# Reading a nanobody interface with a PqqD family protein

The nanobody covers a patch formed by a strand, a loop and one face of a helix on its target, a PqqD family protein from Bacteroidota. All structures and binding changes here come from computation, not experiment.

Target sequence: MRLKRKLAISENGFIFDPTTGESFSTNNEGIEIIQLLNQQKSDEEIKKYFIENYDIDETGFERSYLDFVTTLRYFNLIEDEQN

Starting nanobody: QVKLEESGGGSVQTGGSLRLTCAASGRTSGIKVVGWFRQAPGKEREFVSGIVLSNDLKGYADSVKGRFTISRDNAKNTVDLQMNSLKPEDTAIYYCAAMTRYDSFSAAERYDYWGQGTQVTVSS

Predicted starting complex, target first:
Amino acid sequence: MRLKRKLAISENGFIFDPTTGESFSTNNEGIEIIQLLNQQKSDEEIKKYFIENYDIDETGFERSYLDFVTTLRYFNLIEDEQN
Amino acid sequence: QVKLEESGGGSVQTGGSLRLTCAASGRTSGIKVVGWFRQAPGKEREFVSGIVLSNDLKGYADSVKGRFTISRDNAKNTVDLQMNSLKPEDTAIYYCAAMTRYDSFSAAERYDYWGQGTQVTVSS
């Protein structure tokens, strides 16, 4: 899973879709997830990053992450990797 | 039933700021996305900004990015649009809208509920 290559992503995690002209942003957690997805990290690598760097509940993170990724899919911001 | 009410509209000089508020009442638990649209005289209604309530994903039209910020206040059950660096071309009636499904922010036909609109006028 990865962000679509057509997207322009700023250092602050601001996303621009040049095909629609729309821009997207999110909270700090979402910005970090976006940055890790742009680095092509796996779901497990992203979970490990958050658990190791923040005092958070693992199950709660998994639900929030799934919701966020599902939302990104609805807005055509991510694509699955070919494997 | 969901009722949406906009407030905060008014007149301001170029470069000024306004904050619009969308207050939702009624059966609001099903709302997934709130959007702001605007319509200037003689023009089609256009998307301005949107927010996903569950995870704070936000969208902006290119014409307003960097100048407008959408946010929500869970305690007040409101969604706000902070409009900075206003230009005369931002003059329009601004509408708050809500949809009960996830879909594109800009797809006006997908929004189930609409407010009555609030006028924003930016003078030179």

Numbering is sequential along each chain, without an antibody scheme. The target's strand and loop span Glu22 to Asn27, and its helix presents Asp67, Phe68, Thr71, Leu72, Tyr74 and Phe75. Every swap is in the nanobody, and each mutant is compared with the reference, the best design so far.

## Mutant 1

Problem: What does Lys58 to Thr do in CDR2?

Solution: The swap is predicted to be tolerated, and the reference stays. Threonine keeps the backbone hydrogen bond with target Ser25 and adds another, but lost packing at nanobody Asp56 and Leu57 may offset this.

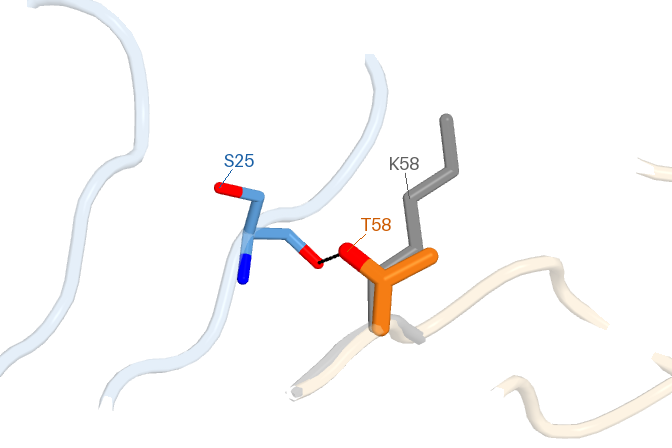
Lys58 to Thr beside Ser25, with the old side chain gray, the new one orange and target residues blue. These views use one predicted model apiece and draw its polar contacts as dashes; some don't hold up in repeat predictions, and the text doesn't count them.

## Mutant 2

Problem: How does Lys58 to Leu fare with CDR3 swaps Ser104 to Trp and Phe105 to Leu?

Solution: Together they are expected to reduce affinity. Phe105 originally packs against target Phe24 and Phe75, which a smaller leucine may cover less well. With no reliable pose, the cause remains open.

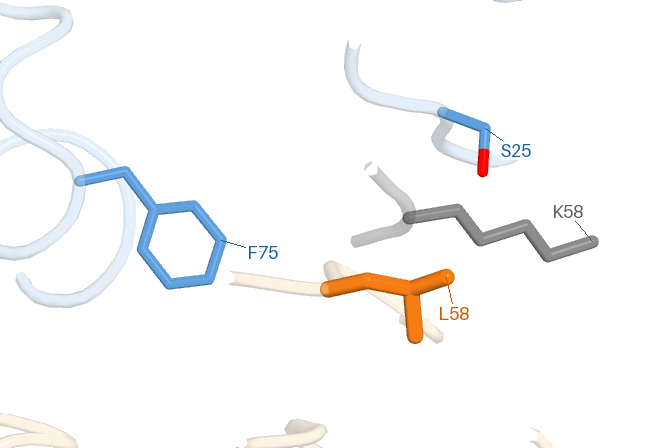
Lys58 to Leu, with target Ser25 and Phe75.

## Mutant 3

Problem: What follows from Leu57 to Ile and Gly59 to Ala in CDR2, plus Asp103 to Arg in CDR3?

Solution: Binding is predicted to diminish. Leu57 sits against target Thr71, Leu72 and Phe75, while the other two positions only graze the target. Changing its shape may hurt, but the mutant's pose is uncertain and no swap is isolated.

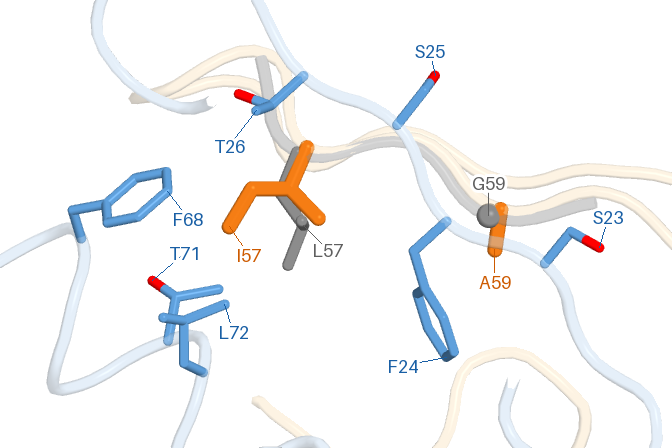
Leu57 to Ile and Gly59 to Ala, near target Ser23, Phe24, Thr71 and Leu72.

## Mutant 4

Problem: What happens with Asn55 to Thr and Lys58 to Tyr in CDR2?

Solution: The pair is predicted to be damaging. Asn55 hydrogen-bonds to target Asp67 and Thr71, and the shorter threonine may not reach both. No dependable pose shows which swap matters.

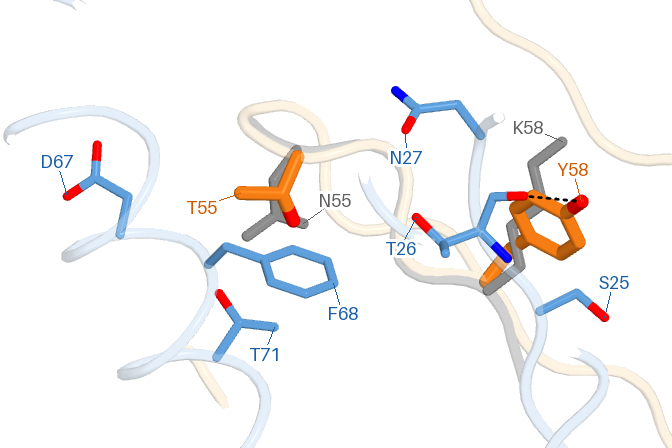
Asn55 to Thr and Lys58 to Tyr, near target Ser25, Asp67 and Thr71.

## Mutant 5

Problem: Does Asp112 to Glu in CDR3 matter?

Solution: Affinity is expected to stay about level, so the reference stands. Asp112 has no steady target contact and glutamate preserves its charge, though the mutant's pose is uncertain.

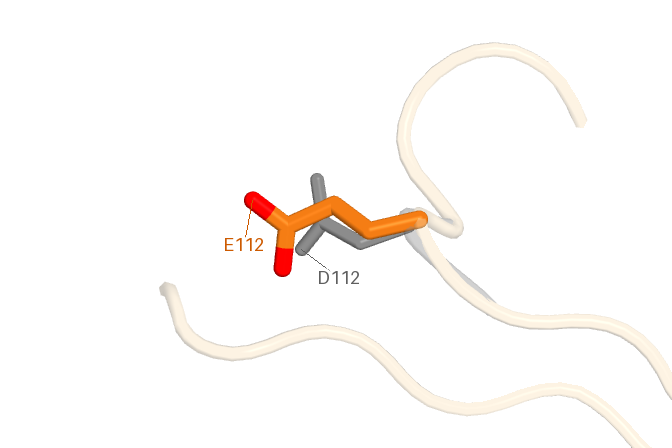
Asp112 to Glu, overlaid on the reference pose, with no target residue close enough to draw.

## Mutant 6

Problem: What comes of combining Leu57 to Asn, Ser104 to Trp and Ser106 to Arg?

Solution: This mutant is expected to reduce affinity. It puts a polar amide at the hydrophobic position 57 and replaces Ser106, which hydrogen-bonds to target Glu22. Either could cost, as could tryptophan's bulk, but no clear pose emerges.

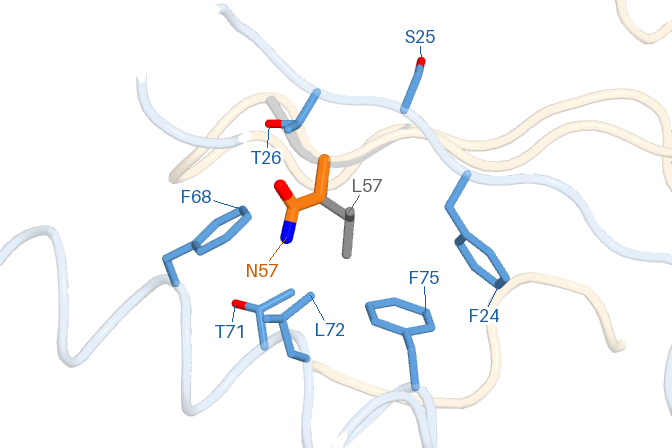
Leu57 to Asn, overlaid on the reference pose near target Thr71, Leu72 and Phe75.

## Mutant 7

Problem: What does Lys58 to Met do?

Solution: It is predicted to boost binding and becomes the reference. The backbone bond with target Ser25 persists, and methionine adds packing against Ser25 and Thr26. A flexible, uncharged chain seems to suit this strand edge.

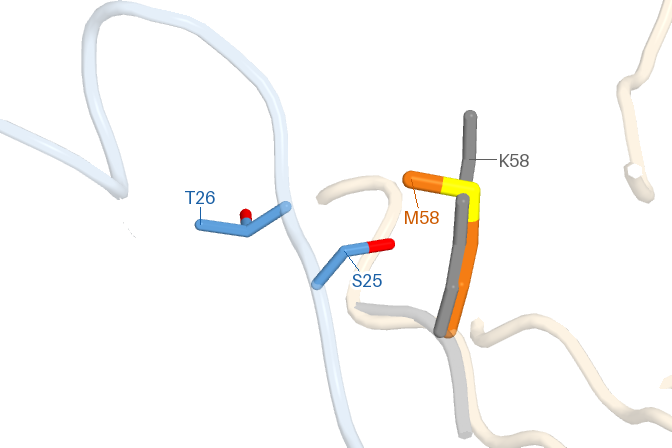
Lys58 to Met beside target Ser25 and Thr26.

## Mutant 8

Problem: How does Asn55 to Leu fare?

Solution: The swap is predicted to be severely damaging. Leucine is similar in size but cannot supply the amide's hydrogen bonds to target Asp67 and Thr71. Their loss is a likely cause, although the new pose is unreliable.

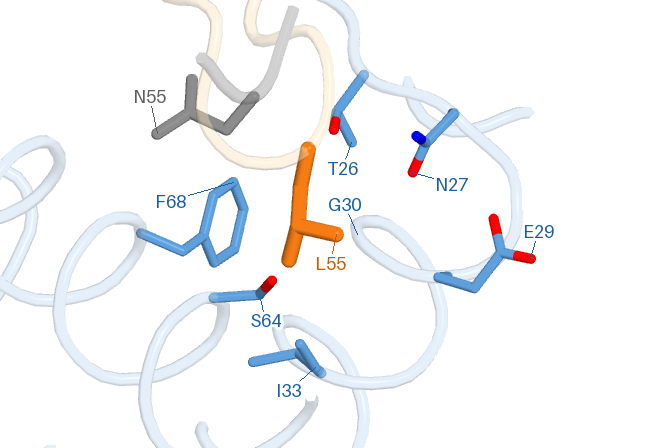
Asn55 to Leu near target Thr26, Asn27 and Phe68.

## Mutant 9

Problem: What is the effect of Tyr102 to Lys in CDR3?

Solution: It is expected to enhance affinity and is carried forward. Tyrosine hydrogen-bonds to target Asp67 and rests on Tyr74. Lysine keeps the Tyr74 contact, forms a salt bridge with Asp67, and both bonds to and packs against Thr71. These contacts may help, but so may simply removing the bulky ring.

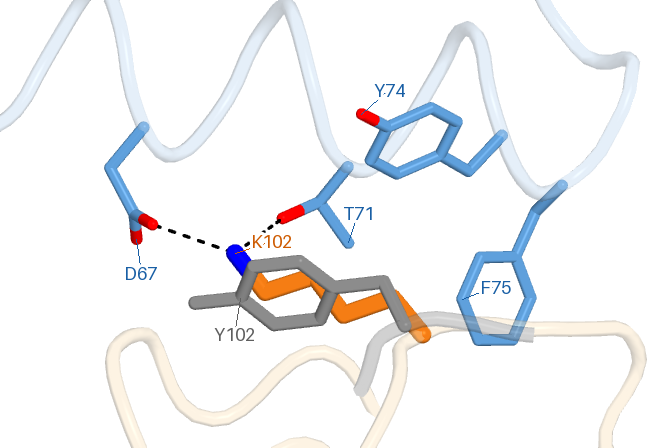
Tyr102 to Lys among target Asp67, Thr71, Tyr74 and Phe75.

## Mutant 10

Problem: Does Gly30 to Ser in CDR1 matter?

Solution: The swap is predicted to be tolerated, without displacing the reference. Neither residue steadily contacts the target.

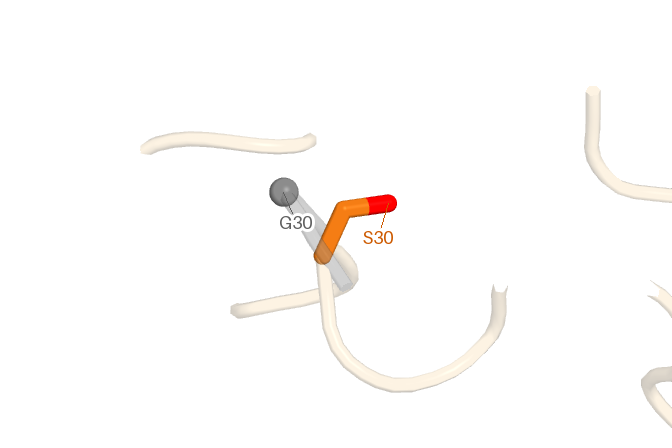
Gly30 to Ser, with no target residue close enough to draw.

## Mutant 11

Problem: What does Met58 to Ile do?

Solution: Isoleucine is predicted to diminish binding. The backbone bond survives, but packing against target Ser25 and Thr26 disappears, perhaps because the branched chain lacks methionine's reach. A new hydrogen bond from framework Lys65 to target Ser23 apparently does not compensate.

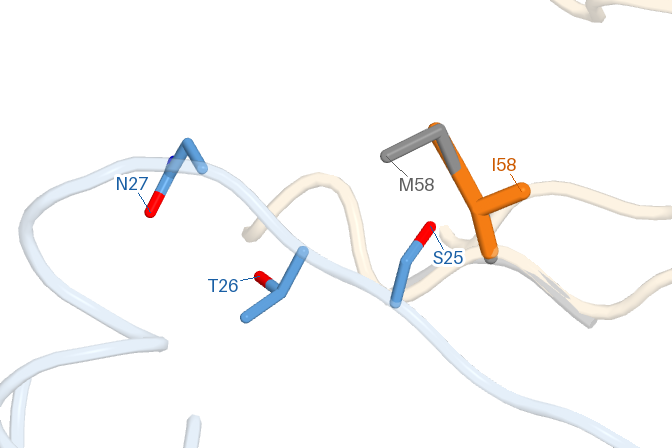
Met58 to Ile beside target Ser25, Thr26 and Asn27.

## Mutant 12

Problem: How do Asp56 to Trp in CDR2 and Ser106 to Met in CDR3 fare?

Solution: They are expected to reduce affinity sharply. Tryptophan keeps the contacts with target Thr26 and Asn27 and also reaches Ile33, Ser64 and Phe68. However, Leu57 loses target Leu72, and Met106 merely rests against target Glu22, where serine made a hydrogen bond. Extra contact need not mean a better fit.

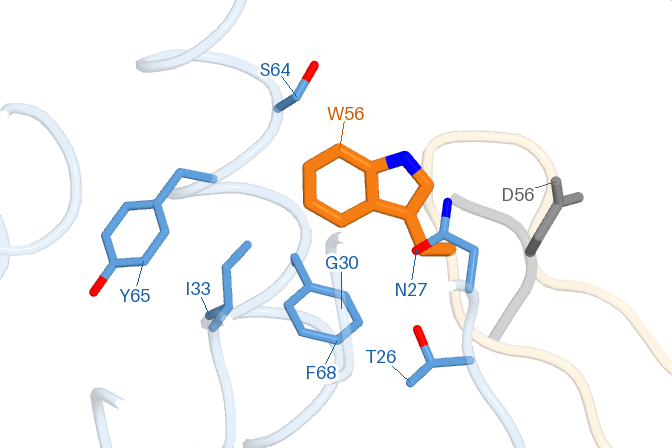
Asp56 to Trp near target Asn27, Ile33, Ser64 and Phe68.

## Mutant 13

Problem: What follows from Gly30 to Ser with CDR3 swaps Met99 to Arg and Thr100 to Lys?

Solution: The trio is predicted to be advantageous and becomes the reference. None steadily touches the target before or after, so contacts do not explain the gain. Added positive charge might suit this acidic target, but neither CDR3 swap is tested alone.

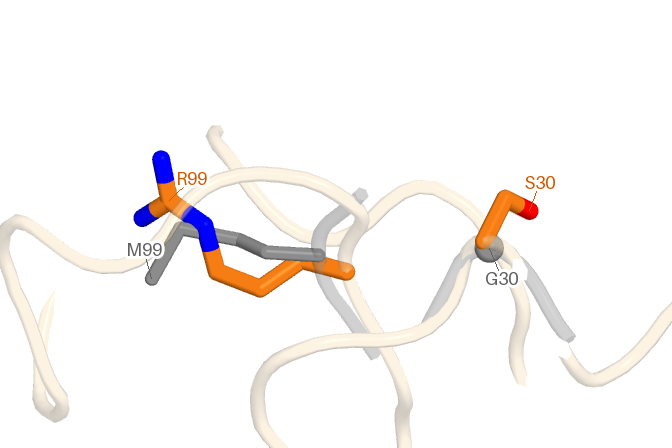
Gly30 to Ser and Met99 to Arg, with no target residue close enough to draw.

## Mutant 14

Problem: What happens with Ser54 to Arg, Met58 to His and Gly59 to His in CDR2?

Solution: A steep drop in binding is predicted. The swaps replace a serine bonded to target Asp67, the methionine lying along Ser25 and Thr26, and a glycine skirting Ser23 and Phe24. Crowding is plausible, but no trustworthy pose confirms it.

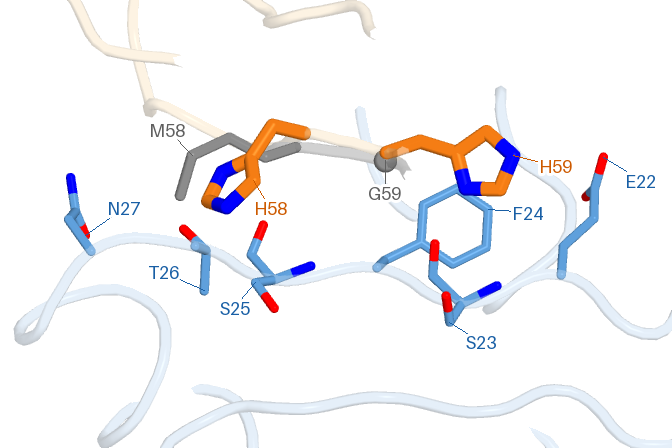
Met58 to His and Gly59 to His along target Glu22 to Asn27.

## Mutant 15

Problem: What do Leu57 to His and Ser104 to Arg do together?

Solution: They are predicted to be highly damaging. Leu57 nestles among target Phe24, Thr71, Leu72 and Phe75, a largely nonpolar site that probably disfavors histidine. Ser104 only brushes Phe75, but arginine may share the blame, and the pose is unresolved.

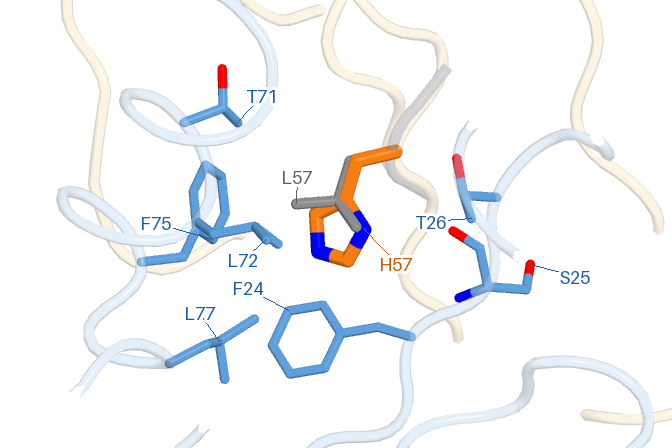
Leu57 to His, overlaid on the reference pose near target Phe24, Thr71, Leu72 and Phe75.

## Mutant 16

Problem: How do Gly59 to Ala and Lys102 to Ala fare?

Solution: The pair is expected to enhance affinity, and both are kept. Ala59, like glycine, only grazes target Ser23 and Phe24. Ala102 gives up lysine's bonds to target Asp67 and Thr71, and framework Tyr60 loses its backbone bond with Ser23. Contacts do not explain the gain, and neither swap can be credited alone.

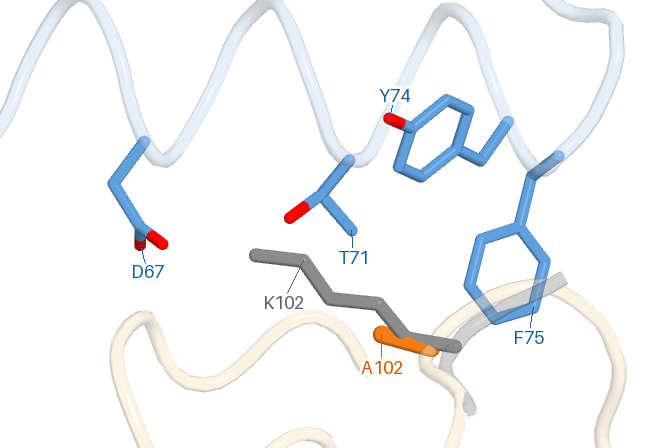
Lys102 to Ala near target Asp67, Thr71, Tyr74 and Phe75.

## Mutant 17

Problem: What does Ser104 to Tyr do?

Solution: It is predicted to diminish binding, so the reference stays. Both residues make only glancing contact with target Phe75, leaving the loss unexplained.

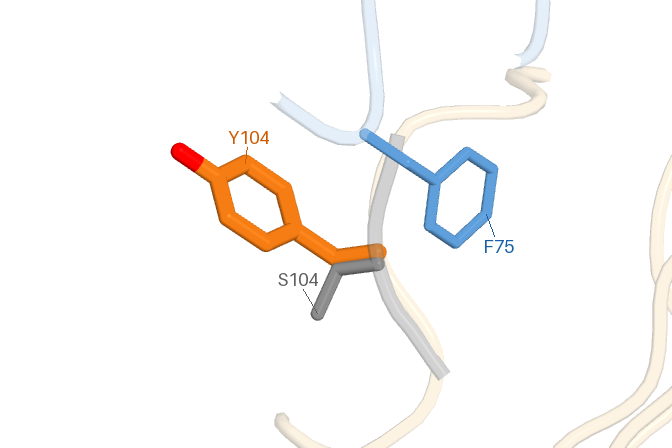
Ser104 to Tyr beside target Phe75.

## The best design

Mutant 16 is the best overall, with a confidently modelled interface and far better predicted binding than the start. It carries Gly30 to Ser, Lys58 to Met, Gly59 to Ala, Met99 to Arg, Thr100 to Lys and Tyr102 to Ala.

Final nanobody: QVKLEESGGGSVQTGGSLRLTCAASGRTSSIKVVGWFRQAPGKEREFVSGIVLSNDLMAYADSVKGRFTISRDNAKNTVDLQMNSLKPEDTAIYYCAARKRADSFSAAERYDYWGQGTQVTVSS

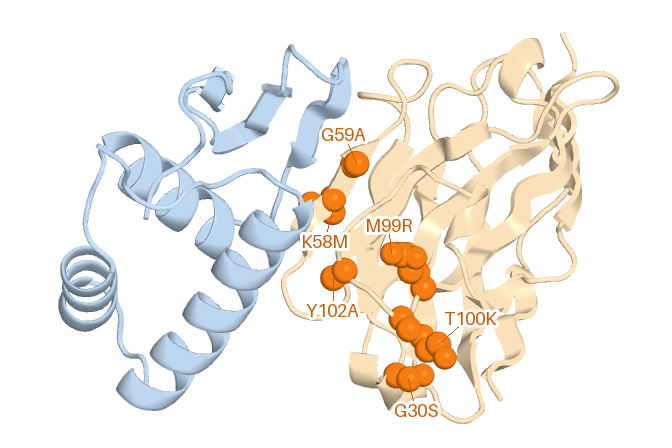
The final complex, with the target pale blue, the nanobody pale orange and side chains that differ from the start as orange spheres.

## What this target wants

The predictions favor an interface led by CDR2. Nonpolar Val52 and Leu57, joined by aromatic Phe105 from CDR3, cover the patch around target Phe24, Leu72 and Phe75. Small polar side chains serve its rim: Ser54 and Asn55 bond to target Asp67, Asn55 also to Thr71, and Asp56 to Asn27. Position 58 pairs its backbone with target Ser25 and does best with flexible, unbranched methionine.

Arg99 and Lys100 are favored as part of a group, as are Ala59 and Ala102, so a salt bridge from position 102 appears dispensable. The predictions argue against leucine at 55, isoleucine at 58 and bulk at 104. Replacing Leu57 or enlarging Asp56 also looks risky, though that evidence comes only from combined swaps.